Designing a minibinder against the antitoxin HigA

A phenylalanine in a loop of the antitoxin HigA stood out in this target site, because the first and third helices of the starting minibinder, 87 residues long, both rested against it.

Target sequence: MEIRTIKNDEEMRIMSERINAFLTAHADELDNLKPEDAEELELMSLVLGAYEDKRFHFPEPDPIDFIKFMMEQKRLKVKDIAPCFGTASRAYEVLNRKRNLTLAMIKKLHVALGCPADALIEA

Starting binder sequence: MSEEEEFEERYFKVRQAARKVRREIFIQAEKKGLDLEKISELLDELYDELAELQALAPSEPAKKKLKKLLAEIQFLLFNFEKEARRQ

That residue, target Phe58, lay between an acidic patch formed by Glu52 and Asp53 and a nonpolar surface that included Pro61, Phe66 and Phe69. The binder's first helix faced the acids, and its third covered the nonpolar surface. All structures and changes in binding described here were predicted by computation, and none was measured. Each round introduced mutations into the current lead, meaning the best binder so far, which at first was the starting design.

1. The mutations p.Arg19Phe/p.Arg23Glu/p.Phe26Gln altered the first helix. Arg19 had formed salt bridges with target Glu52 and Asp53, Arg23 had paired with target Glu52 and touched Met12 and Phe56, and Phe26 had lain against target Phe56, His57 and Phe58. The variant ranked far worse and could not be placed reliably on HigA. Lost charge pairing and a new acid near target Glu52 were plausible causes, but the mutations were not separated.

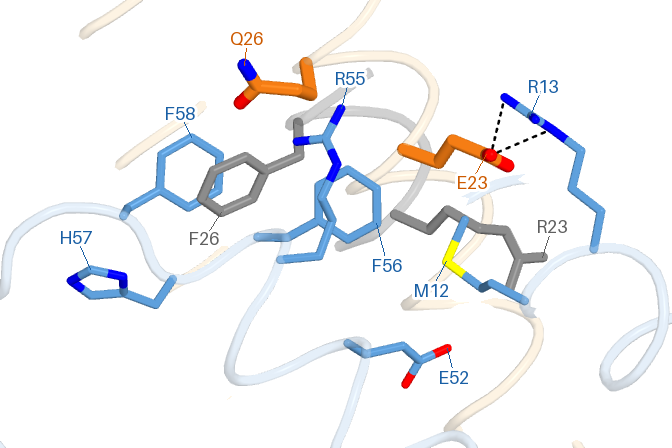
Binder p.Phe26Gln and p.Arg23Glu near target Glu52 and Phe56, with old side chains gray, new ones orange and target residues blue. The close-ups each come from a single predicted structure, whose polar contacts are dashed; only those that persist from model to model count as bonds in the text.

2. In p.Arg22Glu, an acid replaced a first-helix arginine that had paired with target Asp53 and leaned on Phe56 and Phe58. The result was expected to be a much weaker binder. No dependable complex emerged, probably because reversing the charge turned attraction to the acidic patch into repulsion.

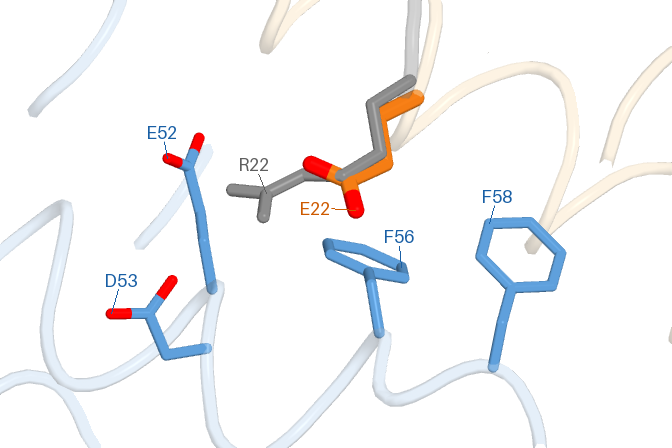
Binder p.Arg22Glu with target Glu52, Asp53, Phe56 and Phe58.

3. The pair p.Arg22Tyr/p.Arg23Gln neutralized the arginines that had bridged to target Asp53 and Glu52, respectively. This design ranked far below the current lead, and its position on HigA was uncertain. Neither replacement could form a salt bridge, though their separate effects remained unknown.

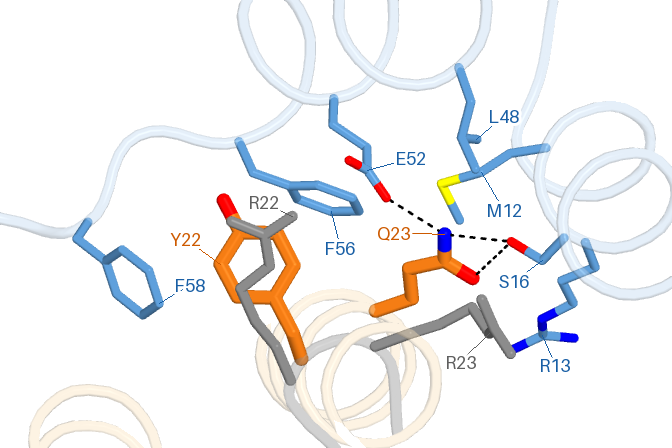
Binder p.Arg22Tyr/p.Arg23Gln near target Met12, Glu52, Phe56 and Phe58.

4. With p.Arg19Ile, a branched hydrocarbon replaced the partner of target Glu52 and Asp53. A much weaker binder was predicted. The binder shifted, bringing Ile19 against target Leu41 and Ser45 and taking binder Arg22 off target Phe56 and Phe58. New salt bridges elsewhere apparently could not make up for the lost anchorage.

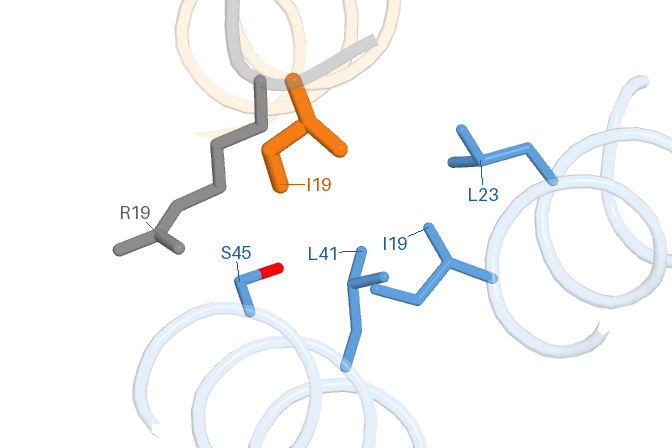
Binder p.Arg19Ile near target Leu41 and Ser45, with the old binder laid onto the new pose.

5. Both contacting helices changed in p.Arg23Tyr/p.Glu81Leu. Arg23 had met target Met12, Glu52 and Phe56, while Glu81 had touched target Phe69 close to the like-charged Glu72. The variant ranked far worse. Without a trustworthy model of the complex, contacts could not explain the drop or assign it to either mutation.

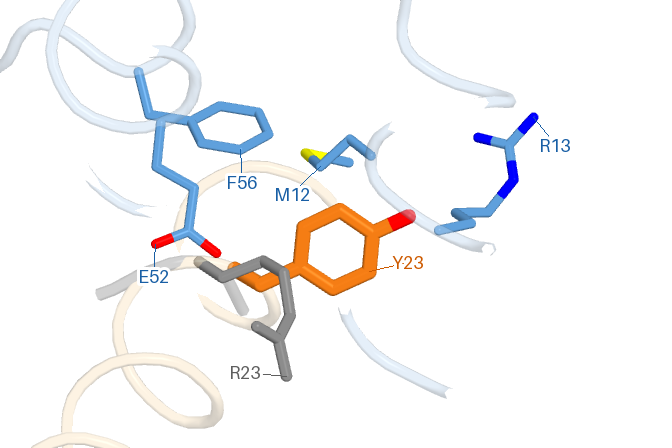
Binder p.Arg23Tyr beside target Met12, Arg13, Glu52 and Phe56.

6. The mutation p.Phe26His exchanged the first-helix ring that had rested on target Phe56, His57 and Phe58. This design was expected to be a stronger binder and became the current lead. His26 still lay against target Phe56 and Phe58, and it added hydrogen bonds to the backbone of Phe56 and His57. Binder Arg19 also gained a hydrogen bond to the backbone of target Gly49. Histidine probably suited this loop by offering both a flat face for the rings and polar atoms for the main chain.

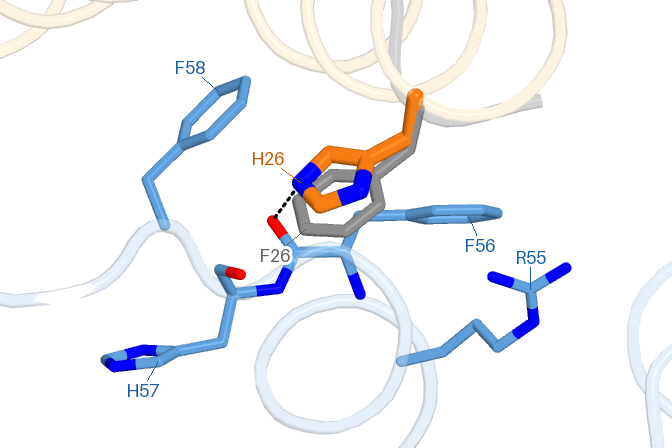
Binder p.Phe26His with target Arg55, Phe56, His57 and Phe58.

7. On the third helix, p.Gln74Arg lengthened and charged a side chain that had touched target Met70. It ranked far worse than the current lead. Arg74 kept that contact and hydrogen-bonded to the backbone of target Gly114, but it came close to target Lys74. Repulsion between the positive charges likely outweighed the added bond.

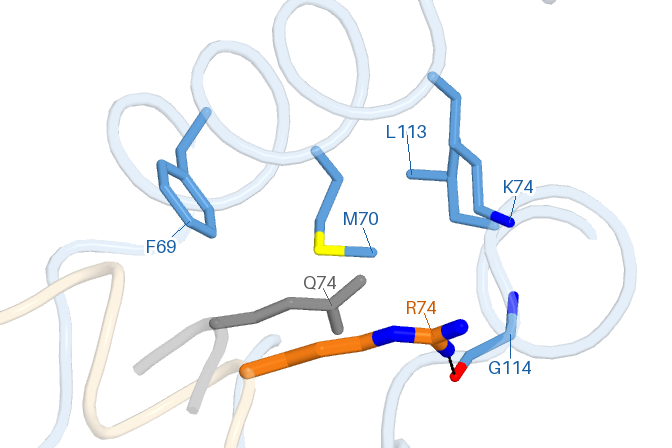
Binder p.Gln74Arg near target Met70, Lys74 and Gly114.

8. The round with p.Arg22His/p.Ala71Leu replaced the arginine contacting target Asp53, Phe56 and Phe58, along with a third-helix alanine resting on target Pro116. The expected result was a far weaker binder, with no well-defined bound arrangement. Loss of binder Arg22 was the likelier cause given the earlier rounds, since histidine is shorter and mostly neutral, although the leucine could have contributed.

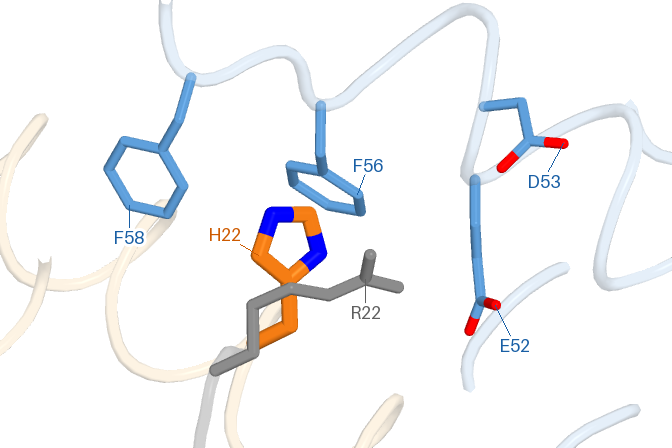
Binder p.Arg22His beside target Glu52, Asp53, Phe56 and Phe58.

9. In p.Arg19Lys, lysine replaced the arginine that had engaged target Glu52, Asp53 and the Gly49 backbone. The variant ranked much worse. Lys19 only grazed target Glu52, suggesting that positive charge alone was insufficient. Arginine's longer reach and broad guanidinium group probably allowed it to hold the acids and the backbone together.

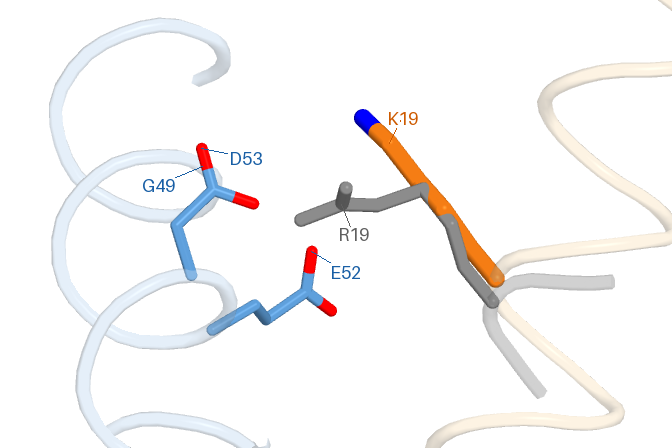
Binder p.Arg19Lys with target Gly49, Glu52 and Asp53.

10. The mutation p.Ala71Phe put a ring where a methyl group had met target Pro116. The ranking was essentially unchanged, and the mutation was not kept. Phe71 reached target Phe66 and Ala119 as well as Pro116, so wider contact here brought no evident predicted benefit.

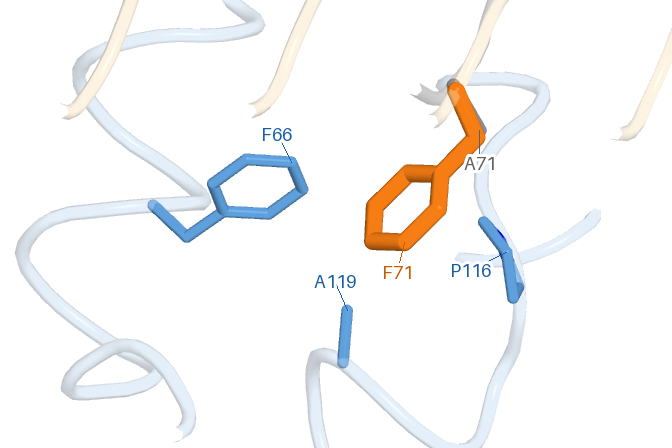
Binder p.Ala71Phe among target Phe66, Pro116 and Ala119.

11. The third-helix pair p.Ala71Gly/p.Leu77Lys changed residues that had lain against target Pro116 and Phe69, respectively. It ranked better, and both mutations entered the current lead. Gly71 scarcely reached target Pro116, whereas Lys77 stayed on target Phe69 and both touched and hydrogen-bonded to Gln73. Binder Gln74 gained contact with target Cys115 and a hydrogen bond to the Gly114 backbone. Lysine's nonpolar stem and polar tip may have suited this mixed surface, and glycine may have let the helix settle closer, but neither was tested alone.

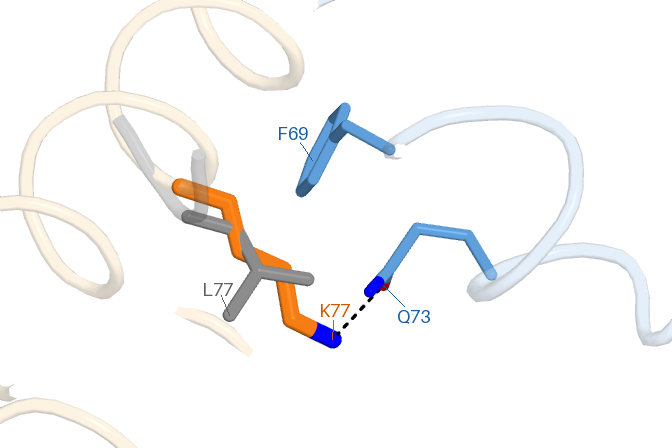
Binder p.Leu77Lys beside target Phe69 and Gln73.

12. Next came p.Lys13Leu/p.Arg23Ala/p.Phe75Leu. On the first helix, Lys13 had lacked a steady partner and Arg23 had engaged target Glu52 and Phe56; on the third, Phe75 had touched target Phe58 and Pro61. A stronger binder was expected, and all three mutations were carried forward. Leu13 just brushed target Leu23, Ala23 retained contact with target Phe56, and Leu75 sat against target Pro61 and Phe66. Leucine may have fitted that nonpolar surface better, though the gain belonged to the combination. The salt bridge from binder Arg23 was evidently dispensable in this setting.

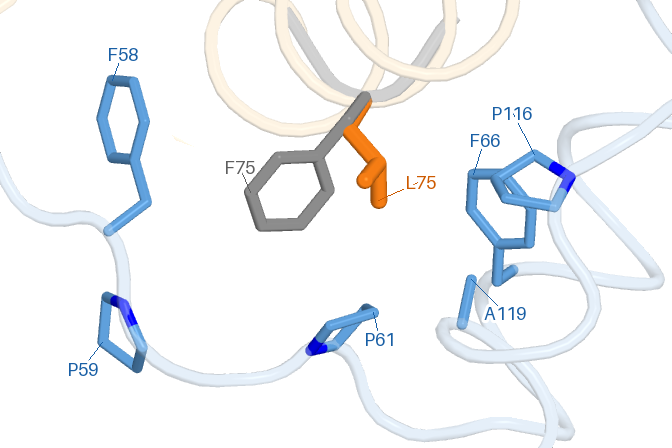
Binder p.Phe75Leu near target Phe58, Pro61 and Phe66.

13. With p.Arg22Glu/p.Leu75Glu, acids replaced the arginine beside target Asp53, Phe56 and Phe58 and the leucine on target Pro61 and Phe66. The design ranked far worse. The binder moved, leaving Glu22 with no salt bridge and only glancing contact with the rings, while Glu75 lay against target Phe58. The charge reversal had already been damaging alone, and placing a carboxylate among nonpolar groups may have added to the cost.

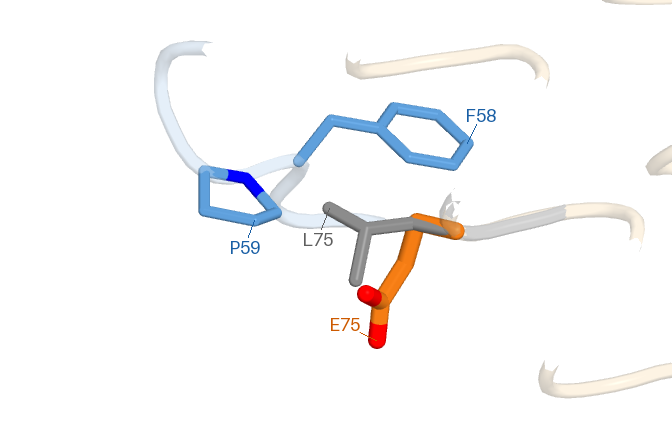
Binder p.Leu75Glu near target Phe58 and Pro59, with the old binder laid onto the new pose.

14. The pair p.Arg19Val/p.Asn79Val replaced the partner of target Gly49, Glu52 and Asp53, together with a third-helix asparagine touching target Phe58. This was expected to be a much weaker binder. Val79 still met target Phe58, but Val19 merely rested against target Glu52, and binder His26 and Lys77 lost their hydrogen bonds to target Phe56 and Gln73. Removing the arginine probably dominated, in keeping with the single mutations at that position.

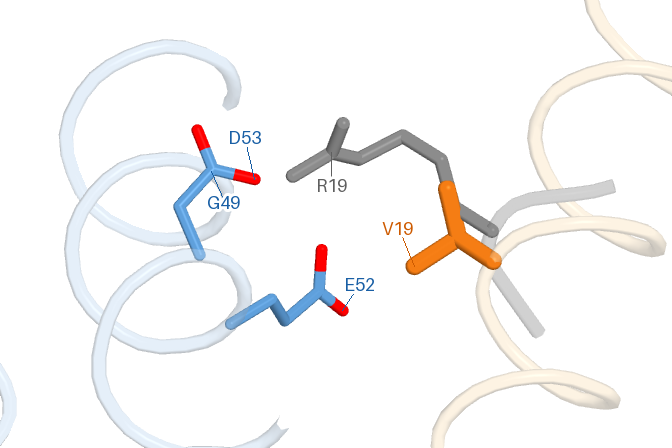
Binder p.Arg19Val with target Gly49, Glu52 and Asp53.

15. The mutations p.Val14Thr/p.Gln16Met altered first-helix residues that had made no lasting contact with HigA. The variant ranked about level with the current lead, which was retained. Thr14 remained unengaged, while Met16 reached target Ile19 and Leu23, a contact that seemed to add little.

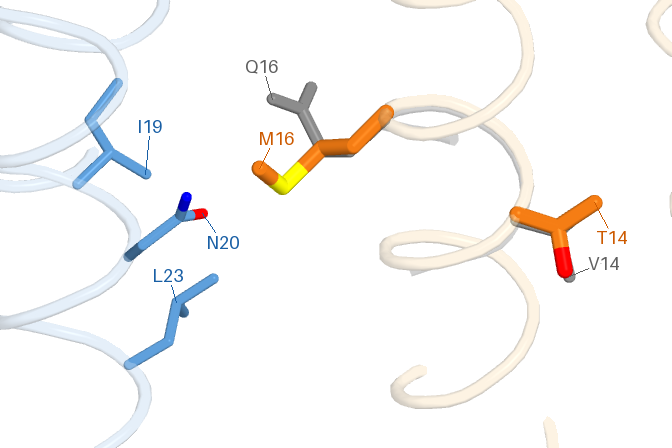
Binder p.Val14Thr/p.Gln16Met with target Ile19, Asn20 and Leu23.

16. In p.Glu3Ala/p.Arg10Ala, two charged first-helix residues without steady target partners were shortened. Expected binding stayed about the same, and neither mutation was adopted. The alanines also had no steady partners, and binder Glu5 lost its contact with target Asp31 at no apparent cost.

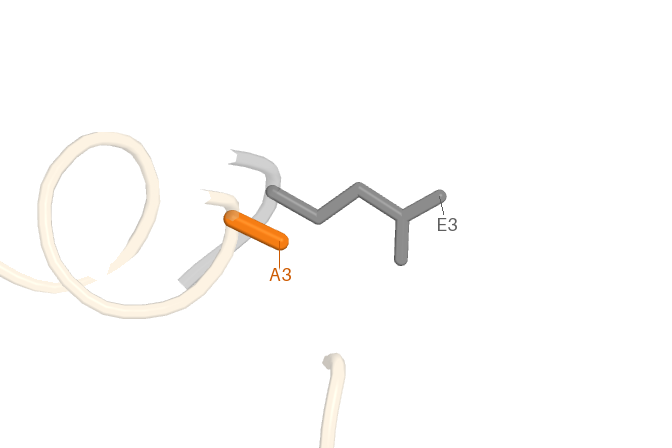
Binder p.Glu3Ala, with no target residue near enough to be drawn.

The best design overall came from round 12 and carried p.Lys13Leu/p.Arg23Ala/p.Phe26His/p.Ala71Gly/p.Phe75Leu/p.Leu77Lys. It ranked far better than the starting design, and its interface was predicted with confidence.

Final binder sequence: MSEEEEFEERYFLVRQAARKVRAEIHIQAEKKGLDLEKISELLDELYDELAELQALAPSEPAKKKLKKLLGEIQLLKFNFEKEARRQ

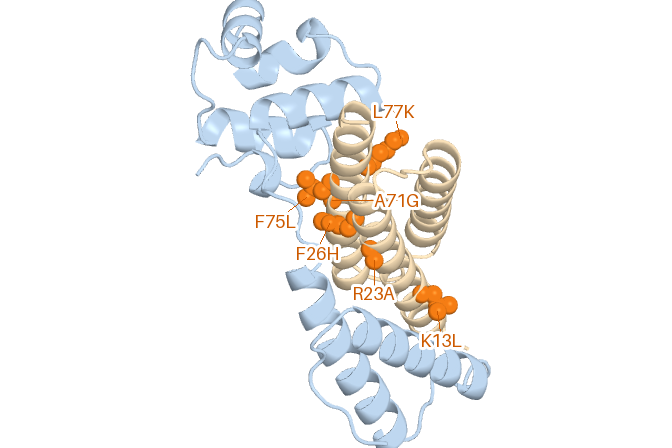
The final complex, with HigA pale blue, the binder pale orange and side chains differing from the start as orange spheres.

Taken together, the predictions favored arginines at binder positions 19 and 22, facing the target's acidic patch. Every variant that replaced either ranked far worse, even with lysine at 19. They also favored side chains that combined packing with hydrogen bonding: histidine at 26 against the target's Phe56 loop and, alongside glycine at 71, lysine at 77 by target Phe69 and Gln73. Leucine at 75 and alanine at 23 were favored as part of a set with leucine at 13. Binder Phe78 covered target Pro61, Phe66 and Phe69 in both the starting and final designs, but was never varied.

The predictions disfavored an acid at binder position 22 and an arginine at 74, close to the target's own Lys74. Extra nonpolar contact from binder positions 16 and 71 brought no clear gain, suggesting that well-placed charges and hydrogen bonds mattered more to HigA than simply covering more of its surface.